Mutational series of a minibinder designed against a BFN domain-containing protein

The target was a BFN domain-containing protein.

Target sequence: MQIDQEQDPDYDSVKIDYVGFVDPYAVEGMVVLKSDEGKEFHMRAFSGEVAKHISSFGETHGEAAPSIYKMIEEICEQNELVLVKVKIYESGDVLRANLYFTGKKDLVLRNYRASDAMALGAFYNIPILVRKNLLKESVEAE

Starting binder sequence: MSLEEKAKEVLRQAPKRTENILLAIGYYAAKEAKGDLDKFIRLYKKYMKKTHEPPRNIKAIFRFFIREGLAELSYEEYQEYLRKRIARQ

Predicted complex (target, then binder):
């Protein structure tokens, strides 16, 4: 029996396939999330500043001022909380997310903005899960 | 079956859909590392083979396994621990 038999069957793991902006002024961010099967979810309608953060998480240039994501990391480290996954879903017309922590105690933070939770998941490089009903077959743009 | 072989089997059966993959692979890496953080990180990377960088909280993951004594559990005991802990949410 595998450890993952108790997983929620309604969610698939995704990776960020693209991060950028909808507009030339970088006011609105855009992310493409892609499953292993090649299905996609295009997340829009969130701050371009979040997209900028996601773009920079792999970089180690200089001593930039710490971000809110670094602040959360420091708080978790001090409190022995381990972020292990985030789940993205739609509630009504709005994208929401839950953040799952373990460690000293189990903690689930619910109903957060999907873009913020996604960015934190990318910062940590942990599983990002998307409810299957949000994933669509790839569509070639012309 | 060695711990490495068990870890590979977990990854083969449901590696990319496992919502608790960090905890699953962490168990096998922690058990083999026997308290050595540098060894834990190397083993974790080895077991995640197709993954990129380890998670930023990999030291916290290691400390969690040591503090909870989870690396000393049998696989069956660890599975039961996860089931009970998840069910309490």
């Amino acid at each position: 029996m595998q450890i993952d038999q108790e997983q929620d069957p309604d969610y698939d793991s995704v990776k960020i396939d693209y991060v950028g902006f909808v507009d030339p002024y970088a006011v609105e961010g855009m992310v493409v999330l892609k499953s292993d099967e090649g299905k996609e979810f295009h997340m829009r309608a969130f701050s371009g500043e979040v997209a900028k953060h996601i773009s920079s998480f792999g970089e180690t240039h200089g001593e930039a001022a710490p971000s809110i994501y670094k602040m959360i990391e420091e708080i978790c480290e001090q409190n022995e909380l381990v972020l292990v996954k985030v789940k993205i879903y739609e509630s009504g017309d709005v994208l929401r997310a839950n953040l799952y922590f373990t460690g000293k105690k189990d903690l689930v933070l619910r109903n957060y903005r999907a873009s913020d939770a996604m960015a934190l998941g990318a910062f940590y490089n942990i599983p990002i899960l998307v409810r299957k009903n949000l994933l669509k077959e790839s569509v070639e743009a012309e | 079956m060695s711990l490495e072989e068990k870890a590979k089997e977990v990854l083969r059966q449901a590696p990319k859909r496992t919502e608790n993959i960090l905890l699953a692979i962490g168990y096998y890496a922690a058990k083999e590392a026997k308290g050595d953080l540098d060894k834990f990180i190397r083993l974790y990377k080895k077991y995640m083979k197709k993954t990129h960088e380890p998670p930023r909280n990999i030291k916290a993951i290691f400390r969690f396994f040591i503090r909870e004594g989870l690396a000393e559990l049998s696989y069956e005991e660890y599975q039961e621990y996860l089931r009970k802990r998840i069910a309490r949410q």

All structures and binding outcomes described here were predicted by computation, and none was measured.

Round 1 tested N57Y in a loop of the starting binder, the initial reference. That design had no reliable placement on the target, so the contacts of N57 were unknown. The mutation was predicted to weaken binding and was dropped. The variant could not be placed reliably either, leaving the loss unexplained.

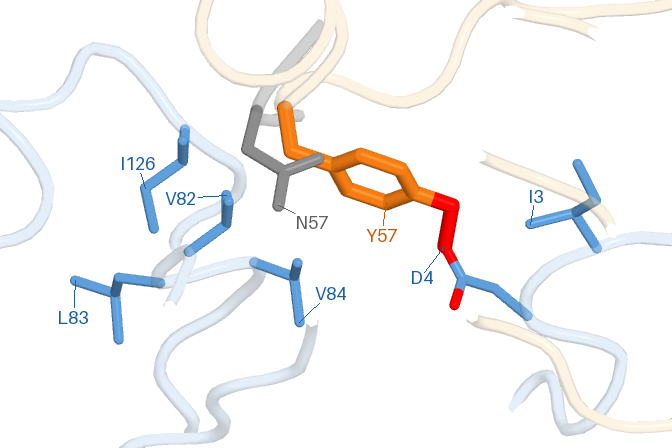
N57Y near target V82, L83, V84 and I126, with the old binder superimposed on the new pose (old side chain gray, new one orange, target residues blue). In every panel, a dashed line is a polar contact in that particular model; the description keeps to bonds found in a majority of the models.

Round 2 introduced E19N in binder helix 2, where the glutamate likewise had no assignable partners. Predicted binding was essentially unchanged, and E19 stayed. N19 lay against target Q7, D8 and L129 and hydrogen-bonded to the D8 backbone, but these contacts brought no evident advantage.

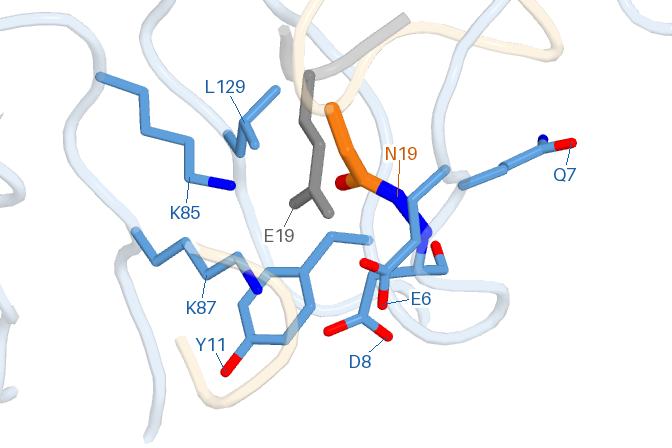
Binder mutation E19N with nearby target residues, including Q7, D8 and L129.

In round 3, E19Y replaced the same glutamate with an aromatic residue. This too was predicted to leave binding about the same and was not kept. The variant's position on the target was too uncertain to interpret.

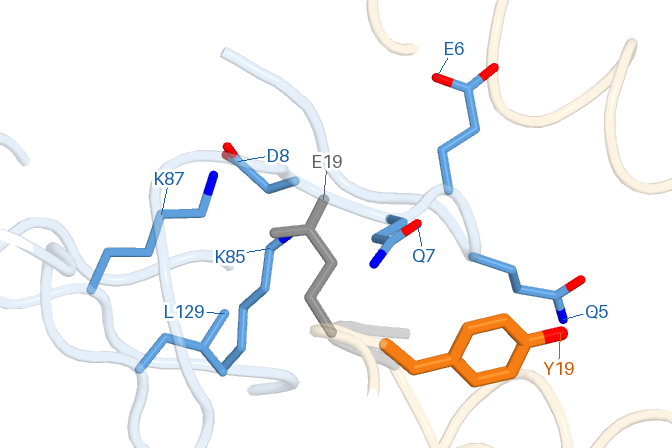
Binder mutation E19Y with nearby target residues, including Q7, D8, K85 and L129.

Round 4 tested R17F in the loop preceding binder helix 2, where the arginine's contacts were also undefined. The mutation was predicted to strengthen binding greatly, and the variant became the reference. The binder now adopted a well-defined pose, with F17 resting on target I126 and P127 and making a backbone hydrogen bond to target S13. This nonpolar patch probably suited a phenyl ring better than a flexible, charged side chain.

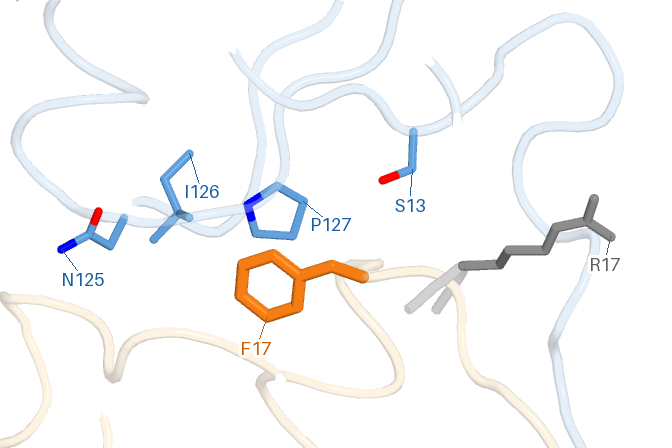
R17F beside target S13, N125, I126 and P127, with the old binder superimposed on the new pose.

Round 5 applied N57Y to the R17F reference, in which binder N57 hydrogen-bonded to the backbone of target L83 and contacted target Y124. A large loss of binding was predicted, so N57 was retained. The variant no longer had a dependable pose. Tyrosine fared poorly in both backgrounds, plausibly because its ring could neither fit the space of a small amide nor reproduce its hydrogen bond.

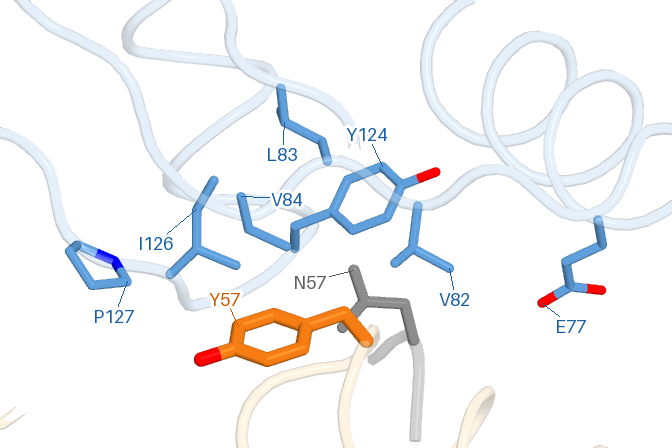
Binder mutation N57Y among target E77, V82, L83, V84, Y124, I126 and P127.

Round 6 examined R56P at the neighboring loop position. Binder R56 formed a salt bridge with target E73, lay against F123 and Y124, and shared a main-chain hydrogen bond with Y124, although it also sat near the like charge of target K70. Proline was predicted to weaken binding severely and was rejected. No trustworthy placement emerged for the variant. Proline lacks both the charge and a backbone amide hydrogen, and it may also have distorted the loop.

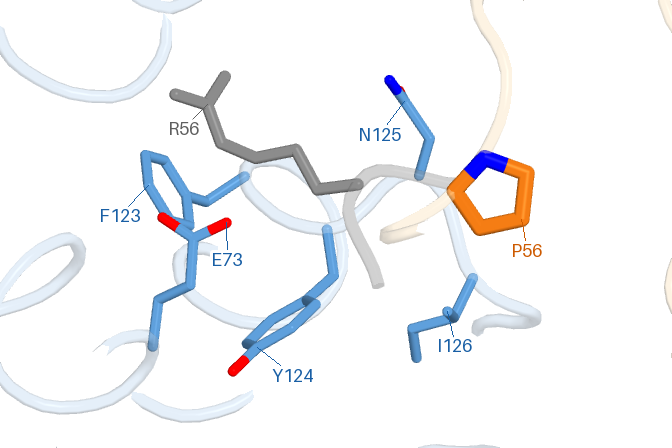
R56P near target E73, F123, Y124, N125 and I126, with the variant superimposed on the earlier pose.

In round 7, L22M altered a helix 2 leucine that touched target V84 and I126. Predicted binding weakened, and the reference stood. M22 kept V84 but contacted P127 in place of I126. Elsewhere, binder N20 lost a hydrogen bond to target Q7, and binder R63 lost a salt bridge with target E77. Branched leucine may have seated the helix on this patch better than the more flexible methionine.

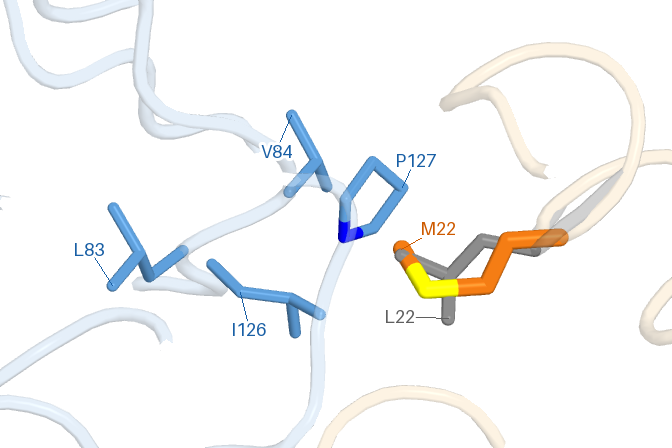
Binder mutation L22M beside target L83, V84, I126 and P127.

Round 8 tested Y78F in binder helix 5, removing the hydroxyl from a tyrosine with no persistent target contact. The mutation was predicted to strengthen binding markedly, making R17F/Y78F the reference. F78 had no persistent contact in this model either. However, binder F17 and A24 gained packing with target N125 and I3, respectively, and binder H52 gained a hydrogen bond to target K15. Hydrogen bonds from binder Q13 to target Q5 and binder N20 to target Q7 disappeared, as did the contact of binder L22 with target I126. These mixed changes did not explain the gain, which might have reflected better packing within the binder.

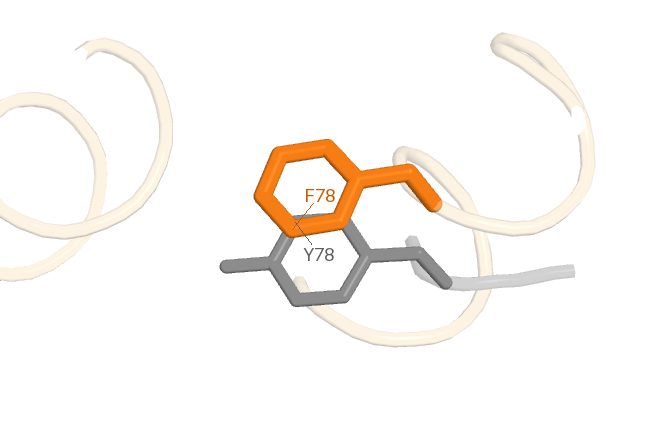
Binder mutation Y78F, with no target residue close enough to be drawn.

Round 9 introduced N20E in helix 2, where the asparagine only grazed target I3 and E6. Stronger binding was predicted, and R17F/N20E/Y78F became the reference. E20 packed against target I3, while binder A14, K16 and Y27 gained contacts with target I3, Q5 and M1, respectively. Binder A24 lost its contact with target I3, as did binder I86 with target E6. The extra methylene of glutamate may have offered I3 more surface and helped the target's N-terminal segment settle against the binder.

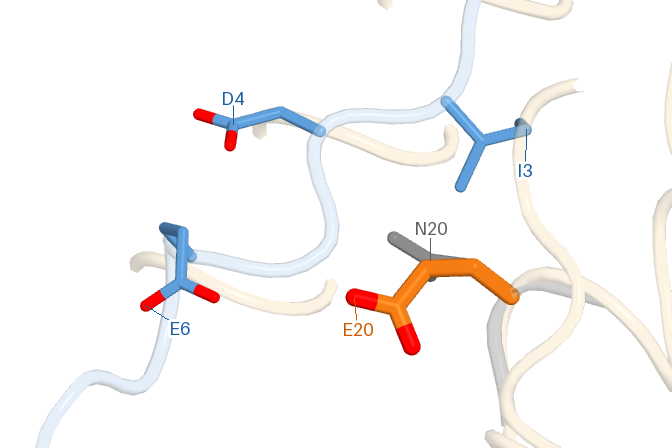
Binder mutation N20E beside target I3, D4 and E6.

In round 10, Y27Q replaced the helix 2 tyrosine that lay against target M1. It was predicted to weaken binding sharply and was discarded. Q27 made no lasting target contact. Binder V10 shifted from target M1 to I3, binder A14 lost I3, and binder K16 lost its backbone hydrogen bond to target Q5. New contacts of binder P54 with target N125 and binder Q79 with target I3 evidently did not compensate. The aromatic ring probably gave the methionine a platform that glutamine could not supply.

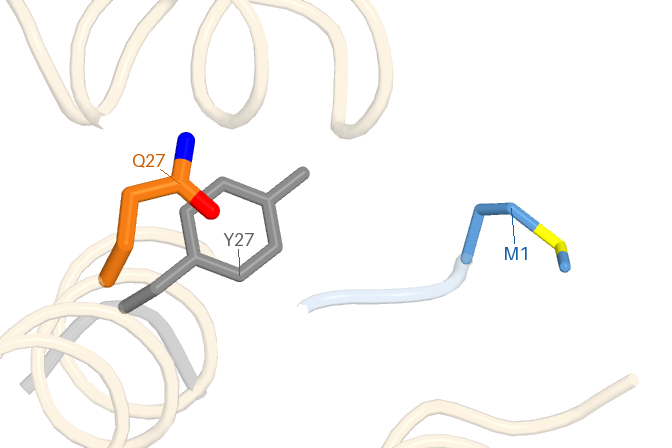
Binder mutation Y27Q beside target M1.

Round 11 tested F17Y at the loop phenylalanine, which contacted target N125, I126 and P127 and made a backbone hydrogen bond to target S13. No appreciable change in binding was predicted, and F17 remained. Y17 preserved those interactions, reached target K15 and added a hydrogen bond to the N125 backbone. The shared ring thus appeared to matter most, and the new bond may only have repaid the cost of removing water from the hydroxyl.

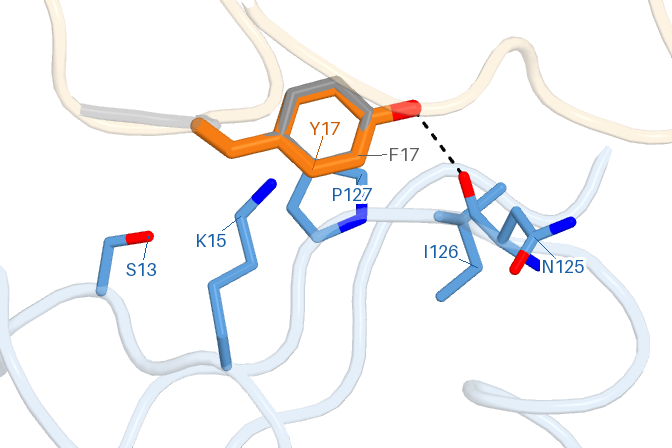
Binder mutation F17Y among target S13, K15, N125, I126 and P127.

Round 12 returned to position 19 of helix 2 with E19W. In this reference, the glutamate lay against target V84 and K85 and formed a salt bridge with K85. Predicted binding was much weaker, so E19 was kept. W19 contacted target V82 and V84 but not K85. Binder L22 and A60 lost their respective contacts with V84 and V82, binder R83 lost a backbone hydrogen bond to target Q7, and binder V10 gained contact with target I3. The indole seemed to displace its neighbors while also removing a charge pair. Asparagine and tyrosine had been neutral here, perhaps because the starting design had no settled interface to disturb.

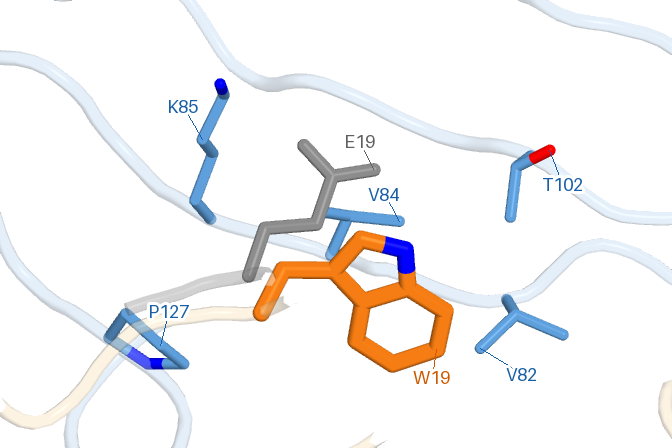
Binder mutation E19W among target V82, V84, K85, T102 and P127.

In round 13, R56A shortened the loop arginine that paired with target E73 and lay along target F123 and Y124. The mutation was predicted to weaken binding greatly and was not adopted. A56 retained its packing and main-chain hydrogen bond with Y124 but lost E73 and F123. Taken with R56P, this suggested that the arginine side chain itself was important, outweighing any repulsion from target K70.

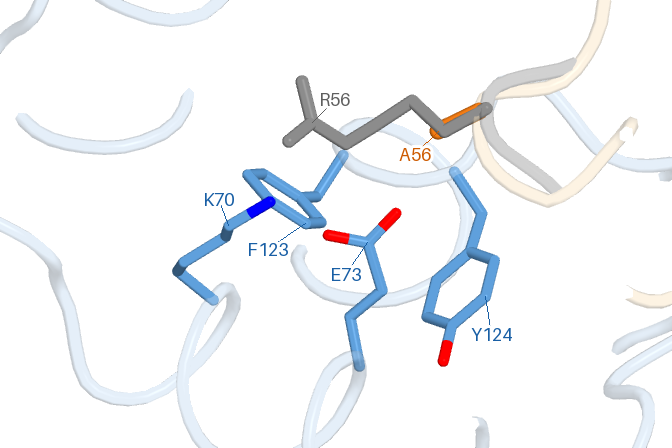
Binder mutation R56A beside target K70, E73, F123 and Y124.

Round 14 examined R63A in binder helix 4, where the arginine made only marginal contact with target E77. Weaker binding was predicted, and R63 stayed. A63 had no stable target partner, binder F17 lost contact with target N125, and binder R83 lost its backbone hydrogen bond to target Q7. Even without a firm salt bridge, the positive charge may have been useful near the acidic target residues E77 and E80.

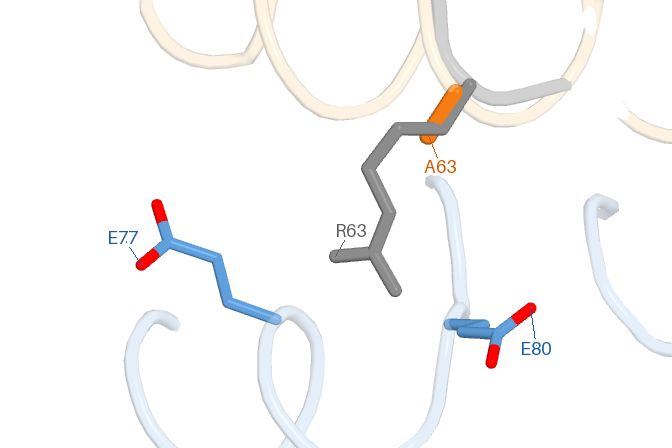
Binder mutation R63A beside target E77 and E80.

Round 15 tested L22R at the helix 2 leucine, which in this reference rested on target V84, I126 and P127. Predicted binding fell steeply, and the mutation was set aside. The variant could not be positioned with any certainty. Burying a charge among these nonpolar residues was probably costly, and the milder loss with methionine suggested that shape mattered as well.

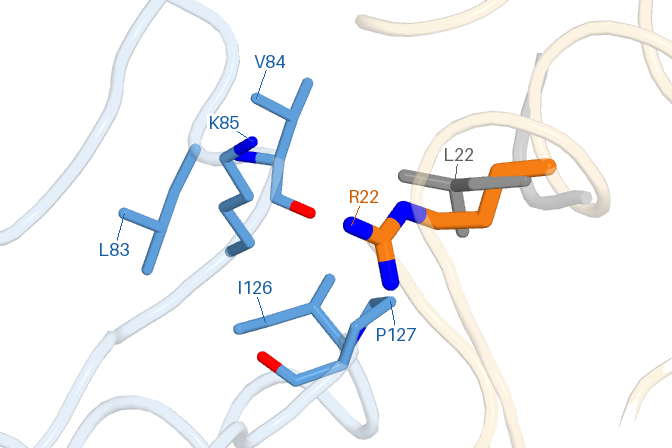
L22R near target L83, V84, K85, I126 and P127, with the variant superimposed on the earlier pose.

In round 16, E20G removed the helix 2 side chain that packed against target I3. This was predicted to weaken binding, and E20 was retained. G20 scarcely reached I3, which gained contact with binder A24 but lost binder A14. The interactions of binder F17 with target N125 and binder R83 with target Q7 also disappeared. Glutamate had thus outperformed both shorter residues, consistent with a benefit from reaching I3, although its greater helix propensity could also have contributed.

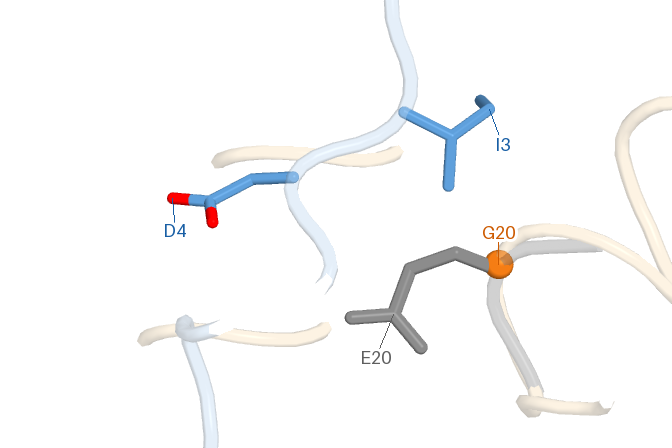
Binder mutation E20G beside target I3 and D4.

Round 17 introduced K16N in the loop before helix 2. Binder K16 formed salt bridges with target D12 and E37, and engaged target Q5 through packing and a backbone hydrogen bond. The mutation was predicted to weaken binding substantially and was not carried forward. N16 instead lay against target S13, V14, K15 and D36, with hydrogen bonds to D36 and to the backbones of S13 and K34. Binder A14 lost target I3 and Q5, and binder H52 lost its hydrogen bond to target K15. The new polar contacts apparently could not replace a long, cationic side chain linking the acidic residues.

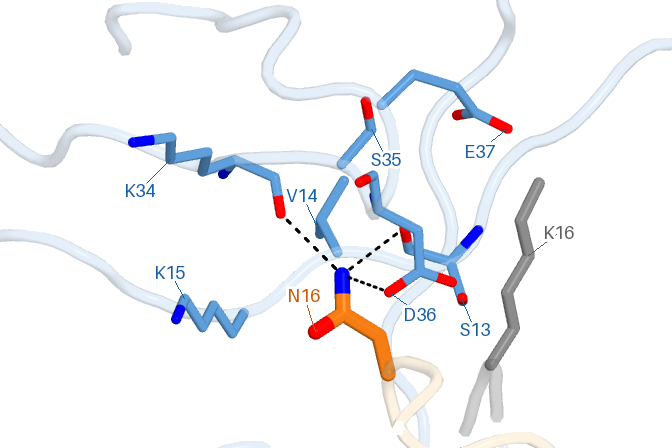
Binder mutation K16N among target S13, V14, K15, K34, S35, D36 and E37.

The best design overall was R17F/N20E/Y78F, which had a confidently modelled interface and was predicted to bind far more strongly than the starting binder.

Final binder sequence: MSLEEKAKEVLRQAPKFTEEILLAIGYYAAKEAKGDLDKFIRLYKKYMKKTHEPPRNIKAIFRFFIREGLAELSYEEFQEYLRKRIARQ

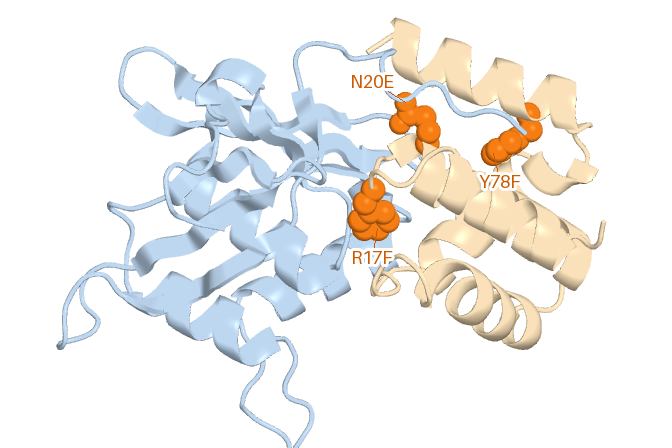
The whole final complex, with the target pale blue, the binder pale orange and the side chains of R17F/N20E/Y78F as orange spheres.

The predictions favored a binder that covered the target's nonpolar V84, I126 and P127 patch with an aromatic ring at position 17, either phenylalanine or tyrosine, and leucine at 22. Along the target's N-terminus, they favored tyrosine at binder position 27 against M1 and glutamate at 20 against I3. Phenylalanine was strongly preferred to tyrosine at 78, and it touched target M1 in the final model, although the basis of that preference remained unclear.

Around these contacts, the predictions favored complementary charges: binder K16 with target D12 and E37, binder E19 with target K85, binder R56 with target E73 and, more loosely, binder R63 near target E77. Binder R56 also covered target F123 and Y124, beside a small amide at 57 that bonded to the target L83 backbone. The changes to avoid, by these predictions, were bulky aromatics at 19 or 57 in the established interface, arginine or methionine at 22, glycine at 20, glutamine at 27, and loss of the long basic side chains at 16, 56 or 63.